# Interface mutations in a minibinder against a Sphingomonas tail tube protein

The binder covered a surface of the Sphingomonas tail tube GTA-gp10-like protein made up of an exposed helix, the end of a neighbouring helix with its adjoining loop, and a stretch near the N-terminus. Small and nonpolar residues filled the centre of this patch, with charged side chains around it. All structures and outcomes described here were computed, and none was measured.

Target sequence: MTKGAEKPGANARGEHRLPLGRKSYILRPSFAAIEAAEEKTGQSLIRLMQLAHSGEMTLRQIGIVAGEMIRAGATDELTASVDDERIGQLAFEAGLPTVMGRLAVALTDAASGGRTAAGEPKAVASDSATAS

Starting binder, 94 residues: SDPGTDEYLIGLDPEENIVARVVVDKETGDLTLVVRRRGRVIFRTRIKNVYTEAGLRELERVLEADPEVREYTPAIVVGANFARRAHRERRRRQ

The predicted pose of the binder on its target:
Amino acid sequence: MTKGAEKPGANARGEHRLPLGRKSYILRPSFAAIEAAEEKTGQSLIRLMQLAHSGEMTLRQIGIVAGEMIRAGATDELTASVDDERIGQLAFEAGLPTVMGRLAVALTDAASGGRTAAGEPKAVASDSATAS
Amino acid sequence: SDPGTDEYLIGLDPEENIVARVVVDKETGDLTLVVRRRGRVIFRTRIKNVYTEAGLRELERVLEADPEVREYTPAIVVGANFARRAHRERRRRQ
Repeated sequence: MTKGAEKPGANARGEHRLPLGRKSYILRPSFAAIEAAEEKTGQSLIRLMQLAHSGEMTLRQIGIVAGEMIRAGATDELTASVDDERIGQLAFEAGLPTVMGRLAVALTDAASGGRTAAGEPKAVASDSATAS
Repeated sequence: SDPGTDEYLIGLDPEENIVARVVVDKETGDLTLVVRRRGRVIFRTRIKNVYTEAGLRELERVLEADPEVREYTPAIVVGANFARRAHRERRRRQ
């Protein structure tokens, strides 16, 4: 982490959120979520980040990328089992600028080495390990 | 919305209700940005011609300099890039 614990657009707890419909989902960019998104889209993390940043992600890509991070951040079974296509539909309804903006922030955080494999912020995880 | 502009609302933080409104003049590419937190303006700027790389870099520089909004730079730049894409599409149709 060249600039320390900077976390683009994350809240005070280091989490990224995506408002879809009446819910605000946690986006957790864990190694497993990113690897699954790469496999399903056929695009590298860096490429997915670039597509989000440029506003060029397709609805299918949005559904896959957001879906994997939402499932990785899930705290309940319904969220843990959401379908990629359903997430894409909700993203379409929520408005692509908001959705792609939130994905760009989360993917940039992941791509800059800001996350552990479990998807925890390194600065927050480091502070927590020190305190405990 | 104004037929002479492209306008995008970008939800930046749902818990703090931080929202960016990005408005780009279709003819000049001049960008007006207003960021509100819980309805109150916390940041405002105007950037000349974001259709150019220099304009985008200036937008990024201005955002990165402000501690209130710098963490949202990637999301706000997405808004500018939506406008740049719309501009390219209008030119391609001609």

In the starting model, the binder's first strand made backbone hydrogen bonds to target Thr98 and Arg102, while its Tyr8 and Ile10 rested on target Pro97. The binder's second helix laid Pro74, Ala75, Val78 and Phe82 across the centre of the patch. Binder Glu15 and Arg88 formed salt bridges with target Arg17 and Glu56, respectively.

All mutations were in the binder. Each variant was made from and compared with the baseline, the best design up to that point. Mutations came in threes, so explanations that single one out are inferences.

## Variant 1: isoleucine 10 to valine, leucine 12 to methionine, proline 74 to glycine

These mutations gave a predicted loss, and the starting design remained the baseline. Binder Ile10 had touched target Pro97, and binder Pro74 had rested against target Ala104 and Val105. The variant could not be placed reliably on the target. Valine and glycine both remove nonpolar surface, and glycine may also have loosened the binder's helix.

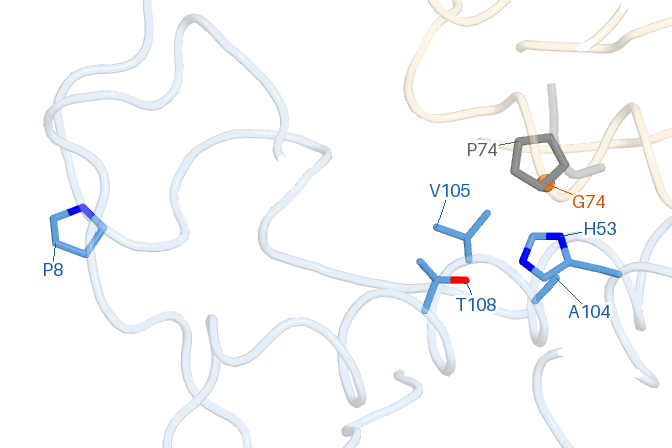
Proline 74 to glycine near target Ala104, Val105 and Thr108, with the old side chain gray, the new one orange and target residues blue. Each close-up shows one of several predicted models, with close polar atoms joined by dashes; the description keeps to bonds found in a majority of the models.

## Variant 2: leucine 9 to phenylalanine, leucine 12 to valine, arginine 88 to alanine

This combination was predicted to diminish binding, and its position on the target was uncertain. Alanine could not keep the salt bridge from binder Arg88 to target Glu56. The two leucines had bonded to target Thr98 and Arg102 through backbone atoms, so their contacts said little about the effect of new side chains.

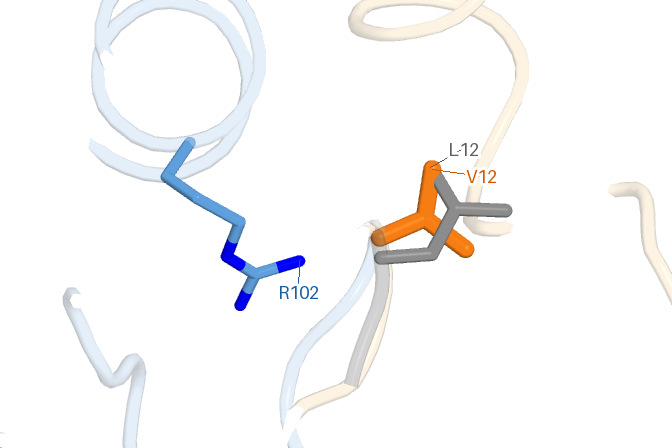
Leucine 12 to valine beside target Arg102, with the variant overlaid on the baseline pose.

## Variant 3: leucine 12 to glutamate, glutamate 71 to valine, alanine 75 to tryptophan

A predicted loss followed, with no dependable model of the complex. Binder Glu71 had lain along target Pro8 and Gly9, and binder Ala75 had sat against target Gly101. Alanine facing glycine lets two helices approach closely, which probably left little room for tryptophan.

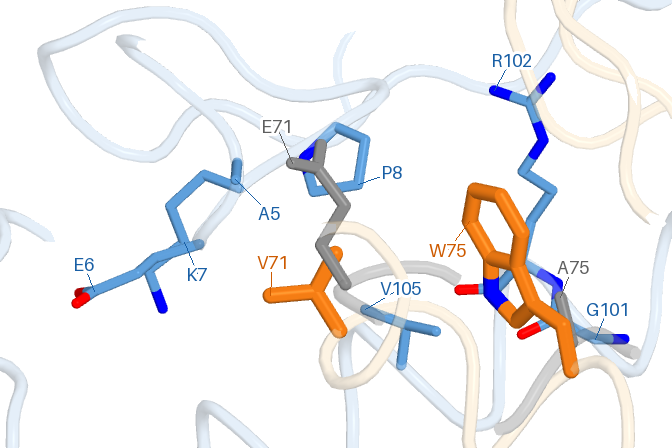
Glutamate 71 to valine and alanine 75 to tryptophan, with target Lys7, Pro8, Gly101 and Val105.

## Variant 4: glutamate 71 to leucine, tyrosine 72 to asparagine, arginine 85 to asparagine

The result was a large predicted gain, and all three mutations entered the baseline. Binder Tyr72 had leaned on target Gly9, whereas the new Asn72 hydrogen-bonded to target Arg102. At binder position 85, the hydrogen bond moved from the backbone of target Gly55 to that of Ser54. Binder Leu71 only grazed target Val105, giving up the glutamate's contacts with target Pro8 and Gly9. The short asparagine amides may have supplied hydrogen bonds at little cost in flexibility, although no mutation could be credited alone.

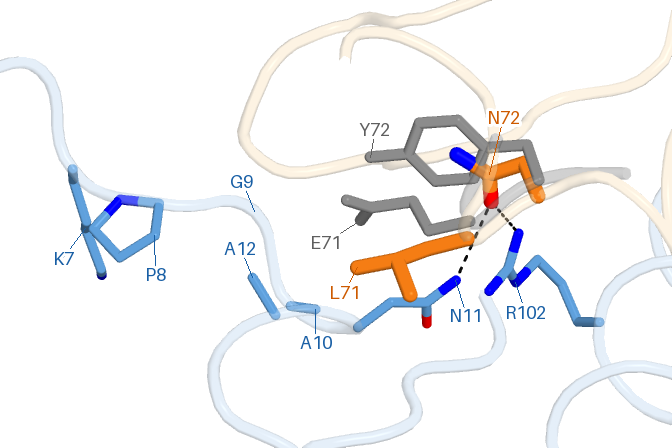
Glutamate 71 to leucine and tyrosine 72 to asparagine, with target Pro8, Gly9 and Arg102.

## Variant 5: isoleucine 10 to threonine, aspartate 13 to threonine, glutamate 15 to arginine

Against the new baseline, this set produced a large predicted loss and no reliable binding arrangement. Binder Glu15 had paired with target Arg13 and Arg17, so arginine probably turned attraction into repulsion. Threonine at binder position 10 also offered less nonpolar surface to target Pro97. Binder Asp13 had made no lasting contact.

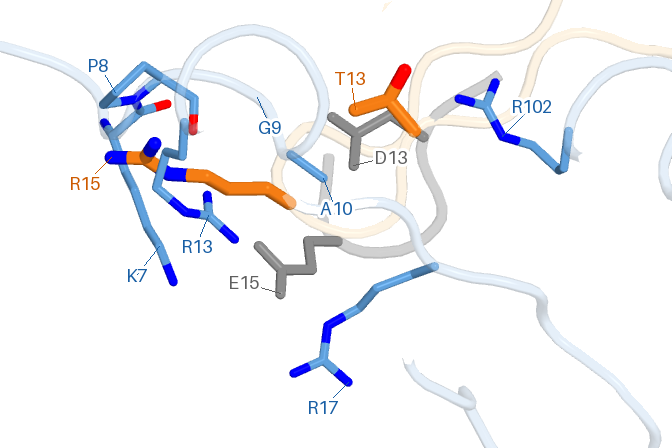
Glutamate 15 to arginine and aspartate 13 to threonine, overlaid on the baseline pose near target Arg13 and Arg17.

## Variant 6: isoleucine 10 to tyrosine, glutamate 16 to aspartate, alanine 75 to glutamine

Together these were predicted to diminish binding sharply. Binder Tyr10 still met target Pro97, and binder position 16 had no stable contact before or after. Binder Gln75 reached target Thr98 as well as Gly101, and the whole binder shifted. Its Asn72 lost the bond to target Arg102, its Pro74 moved from target Ala104 to Gly101, and its Val78 from target Gly101 to Pro97. The longer glutamine may have pushed the helices out of register.

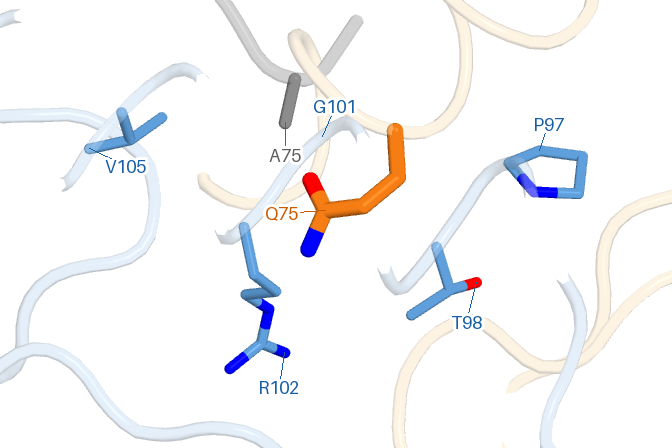
Alanine 75 to glutamine, with target Thr98, Gly101 and Arg102.

## Variant 7: glycine 11 to arginine, aspartate 13 to valine, phenylalanine 82 to leucine

The predicted loss was large, and the complex was poorly defined. The backbone of binder Gly11 had bonded to target Thr98, an approach that arginine may have crowded. Binder Phe82 had spanned target Gly55, Leu96, Pro97 and Met100, a surface that the shorter, branched leucine may have covered less well.

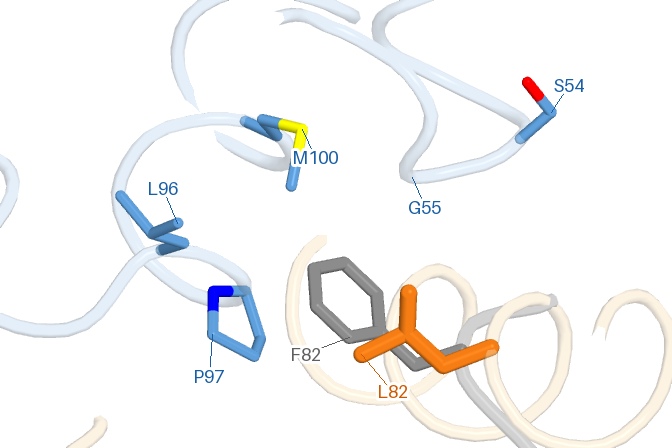
Phenylalanine 82 to leucine among target Gly55, Leu96, Pro97 and Met100.

## Variant 8: isoleucine 10 to lysine, leucine 12 to isoleucine, leucine 71 to phenylalanine

This variant showed a predicted loss. Binder Lys10 gave up the isoleucine's contact with target Pro97, which binder Leu9 now touched, and replaced binder Gly11 in bonding through its backbone to target Thr98. Binder Ile12 kept the backbone bond to target Arg102, and binder Phe71 met target Ala12. The rearranged strand contacts may have cost more than the ring added.

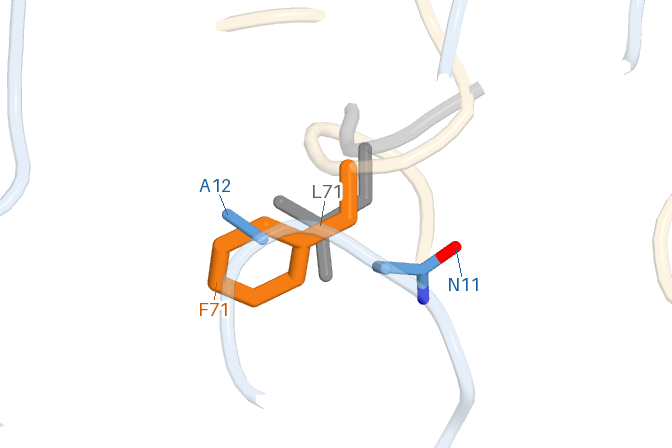
Leucine 71 to phenylalanine beside target Asn11 and Ala12.

## Variant 9: glycine 11 to glutamate, valine 77 to threonine, asparagine 81 to glutamine

These changes were predicted to diminish binding substantially. Binder Glu11 retained the backbone bond to target Thr98 and added a contact with target Pro19. Target His53, however, lost two partners: binder Thr77 no longer rested on it as valine had, and binder Gln81 lacked the asparagine's bond to its backbone, though it still touched target Ser54. This suggested that the hold on that helix end mattered.

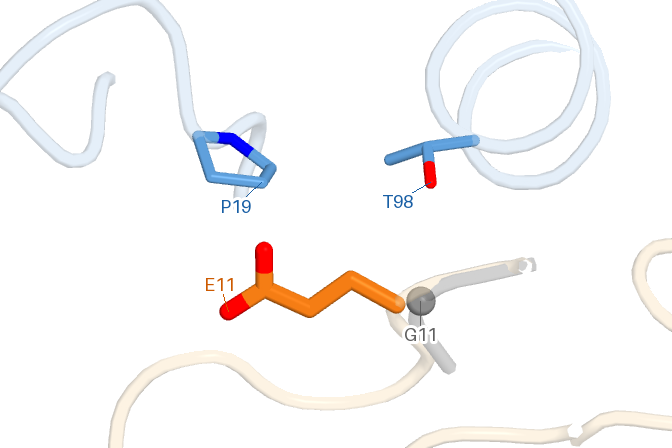
Glycine 11 to glutamate, with target Pro19 and Thr98.

## Variant 10: arginine 38 to phenylalanine, proline 74 to tryptophan, valine 78 to histidine

A large predicted loss resulted, without a trustworthy placement. Binder Pro74 had fitted against target Ala104 and Val105, and binder Val78 against target His53, Met100 and Gly101. Bulky tryptophan and polar histidine probably suited this close, largely nonpolar fit badly. Binder Arg38 had not engaged the target consistently.

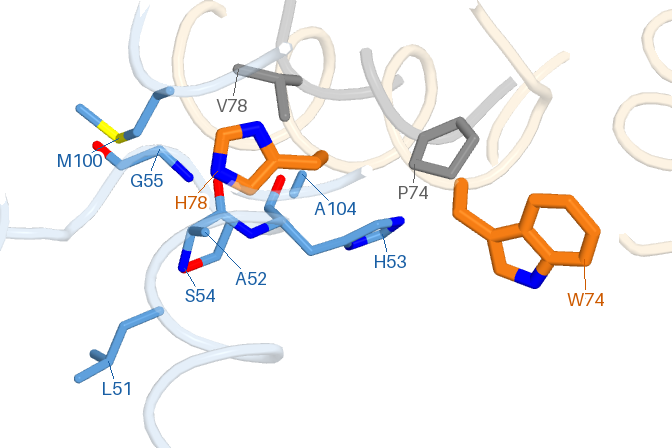
Valine 78 to histidine and proline 74 to tryptophan, overlaid on the baseline pose near target His53, Met100 and Ala104.

## Variant 11: aspartate 13 to arginine, arginine 37 to leucine, proline 74 to leucine

The outcome was a heavy predicted loss, and the new contacts could not be determined. Of the replaced binder residues, only Pro74 had steadily touched the target, at Ala104 and Val105. Leucine may have fitted worse than the compact ring, and the arginine at binder position 13 added positive charge near an already basic surface.

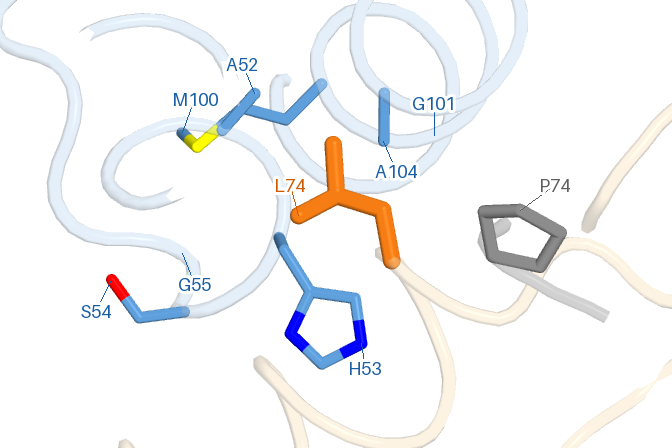
Proline 74 to leucine, overlaid on the baseline pose with target His53, Gly101 and Ala104.

## Variant 12: isoleucine 10 to leucine, leucine 12 to tryptophan, alanine 75 to threonine

Binding was predicted to diminish greatly, and no clear bound arrangement emerged. Threonine put a branched, polar group where binder Ala75 had met target Gly101, plausibly obstructing the helices. Leucine, which favors strands less than isoleucine does, may also have weakened the contact with target Pro97.

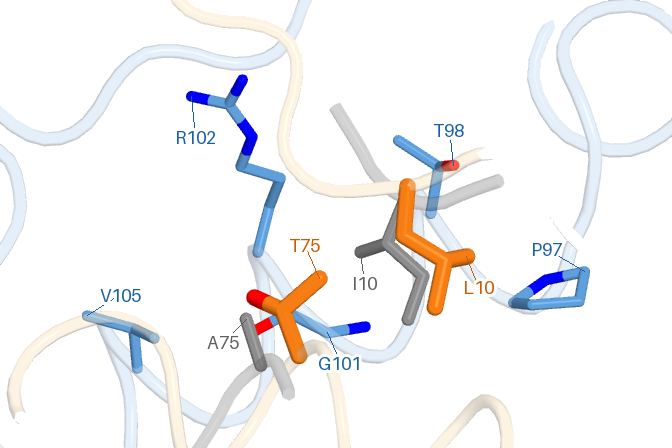
Alanine 75 to threonine and isoleucine 10 to leucine, with target Pro97, Thr98 and Gly101.

## Variant 13: proline 14 to aspartate, valine 77 to glutamate, phenylalanine 82 to methionine

This set was predicted to boost binding, and all three mutations were carried into the baseline. Binder Asp14 kept the proline's contact with target Pro19 and added a hydrogen bond to target Ser24. Binder Glu77 likewise stayed against target His53 while gaining a hydrogen bond to it. Binder Met82 covered target Gly55, Pro97 and Met100 but no longer Leu96, and binder Leu71 gained a backbone bond to target Gly9. The benefit plausibly came from adding polar bonds while preserving most of the packing.

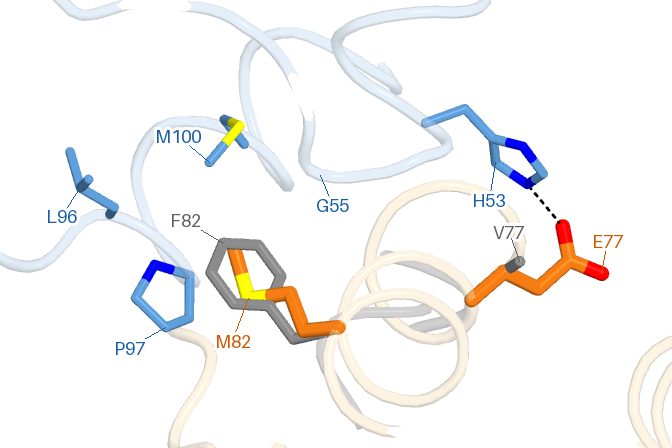
Phenylalanine 82 to methionine and valine 77 to glutamate, with target His53, Gly55, Pro97 and Met100.

## Variant 14: asparagine 72 to arginine, valine 78 to alanine, arginine 88 to phenylalanine

Relative to the updated baseline, the predicted loss was large, and the binder's placement was unresolved. Arginine put a positive charge where binder Asn72 had bonded to target Arg102. Alanine probably left a gap where binder Val78 had met target His53, Met100 and Gly101. Binder Arg88 had by then only brushed target Glu56.

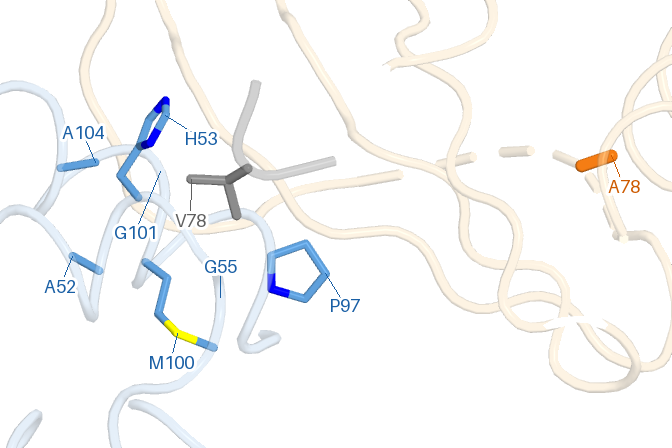
Valine 78 to alanine, overlaid on the baseline pose among target His53, Met100 and Gly101.

## Variant 15: asparagine 72 to tyrosine, glutamate 77 to tyrosine, methionine 82 to serine

These mutations led to a predicted loss. Binder Tyr72 touched target Asn11 instead of bonding to target Arg102, binder Tyr77 met target His53 without a hydrogen bond, and binder Ser82 lost the methionine's packing. Elsewhere, binder Tyr8 left target Pro97, binder Leu71 lost its bond to target Gly9, and the backbone bond to target Arg102 passed from binder Leu12 to Gly11. New contacts from binder Asp13 to target Gly9 and Ala10 apparently did not compensate.

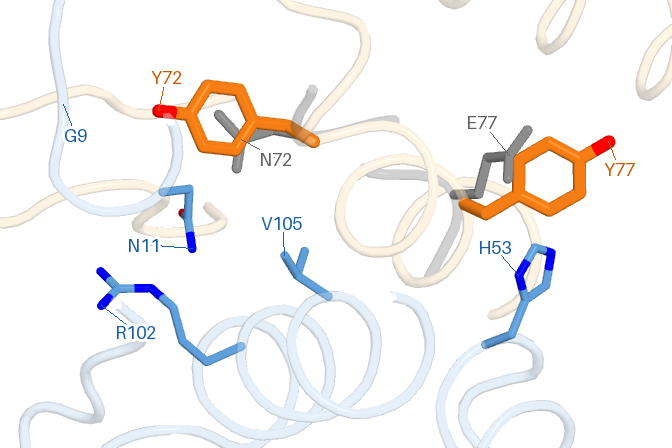
Asparagine 72 to tyrosine and glutamate 77 to tyrosine, with target Asn11, His53 and Arg102.

## Variant 16: aspartate 14 to proline, asparagine 72 to tyrosine, asparagine 85 to arginine

Restoring these three starting residues caused a large predicted loss and left the complex uncertain. Binder Asp14, Asn72 and Asn85 had hydrogen-bonded to target Ser24, Arg102 and Ser54, respectively. The result supported the value of these short polar residues as a group, without separating their contributions.

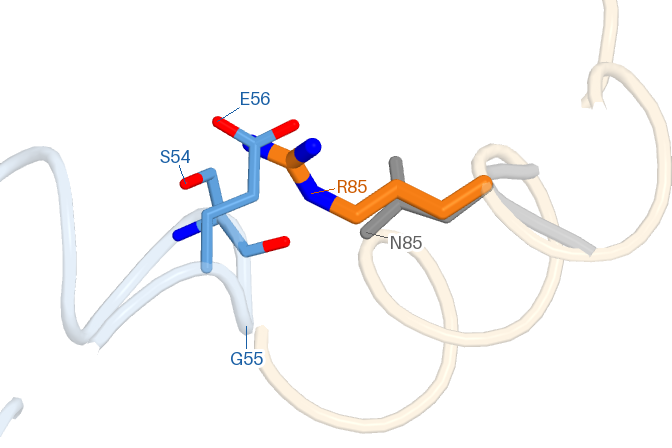
Asparagine 85 to arginine, overlaid on the baseline pose beside target Ser54, Gly55 and Glu56.

## Variant 17: leucine 9 to arginine, isoleucine 10 to leucine, asparagine 72 to glutamate

This combination was predicted to diminish binding markedly, and it yielded no credible docking position. Binder Leu9 had lightly touched target Pro97 and Thr98, with binder Ile10 seated on the same proline. Glutamate might have been expected to pair with target Arg102 in place of binder Asn72, so the earlier contacts did not readily explain the loss.

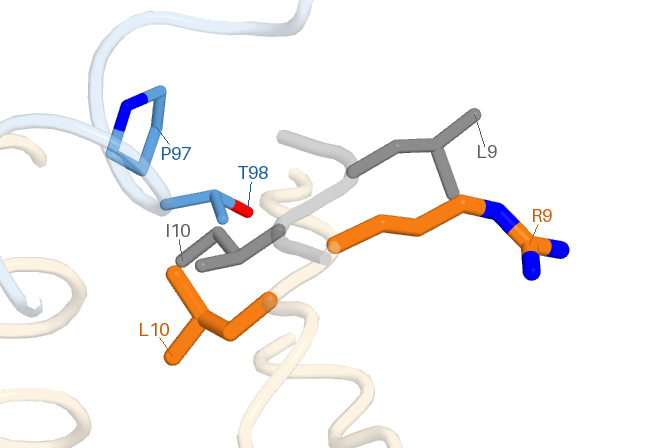
Isoleucine 10 to leucine and leucine 9 to arginine, with target Pro97 and Thr98.

## Variant 18: leucine 9 to phenylalanine, aspartate 14 to leucine, glutamate 77 to asparagine

The variant suffered a large predicted loss, and its interface could not be modelled reliably. Leucine could not reproduce a side-chain hydrogen bond to target Ser24, and asparagine may have been too short to engage target His53 as binder Glu77 had. Phenylalanine enlarged a binder position that had made only marginal contact.

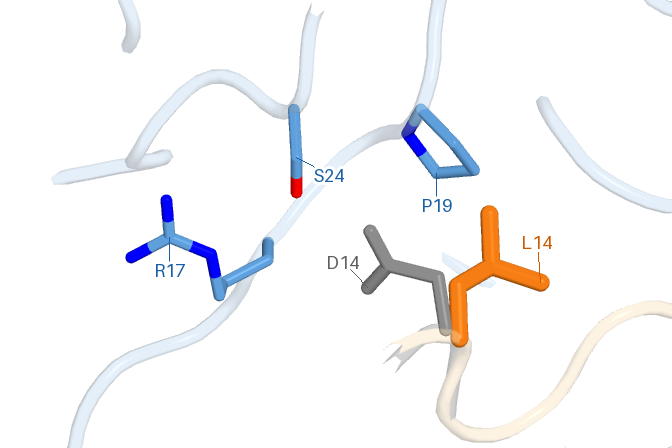
Aspartate 14 to leucine, overlaid on the baseline pose near target Arg17, Pro19 and Ser24.

## Variant 19: glutamate 15 to glutamine, asparagine 72 to tyrosine, valine 78 to isoleucine

A steep predicted loss accompanied these mutations. Binder Gln15 lost the salt bridges to target Arg13 and Arg17, and binder Tyr72 exchanged the bond to target Arg102 for a faint contact with target Ala10. Binder Ile78 kept target His53 and Met100 but met Ala52 instead of Gly101. The binder shifted, breaking the links from its Tyr8, Leu71 and Pro74 to target Pro97, Gly9 and Val105, respectively. Lost polar anchors and extra central bulk could both have contributed.

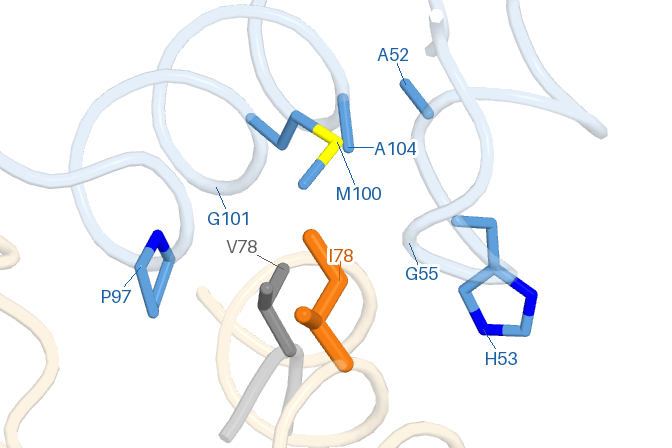
Valine 78 to isoleucine among target Ala52, His53, Met100 and Gly101.

## The final design and the target's preferences

Variant 13 was the best design overall, with a confidently modelled interface and a large predicted gain over the start. It carried Leu71, Asn72 and Asn85 from variant 4, together with its own Asp14, Glu77 and Met82.

Final sequence: SDPGTDEYLIGLDDEENIVARVVVDKETGDLTLVVRRRGRVIFRTRIKNVYTEAGLRELERVLEADPEVRLNTPAIEVGANMARNAHRERRRRQ

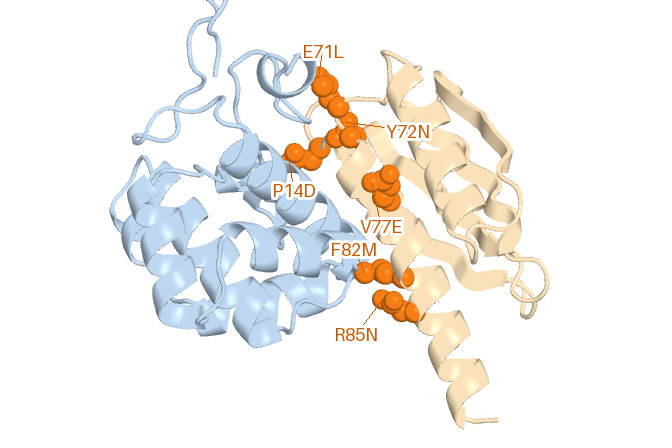
The final complex, with the target pale blue, the binder pale orange and side chains that differ from the start as orange spheres.

At the centre, the predictions favored compact binder residues: Pro74 against target Ala104, Val105 and Thr108, Ala75 against target Gly101, and Val78 against target His53, Met100 and Gly101. Binder position 82 suited a long nonpolar side chain, such as methionine, over target Gly55, Pro97 and Met100. The favored binder strand kept Tyr8 and Ile10 on target Pro97, with its Gly11 and Leu12 bonding through the backbone to target Thr98 and Arg102.

Around this core, the predictions favored acids and short amides on the binder: Glu15 for target Arg13 and Arg17, Asp14 for target Ser24, Glu77 for target His53, Asn72 for target Arg102, and Asn81 and Asn85 for the backbone of target His53 and Ser54. Binder Leu71 added packing on target Lys7 and Pro8 and a backbone bond to target Gly9.

Although no mutation was tested alone, the predictions argued against adding bulk at binder positions 11, 74, 75 and 78, trimming side chains at 74, 78 and 82, removing or reversing the charge at 15, and giving up the hydrogen bonds at 14, 72, 77 and 81.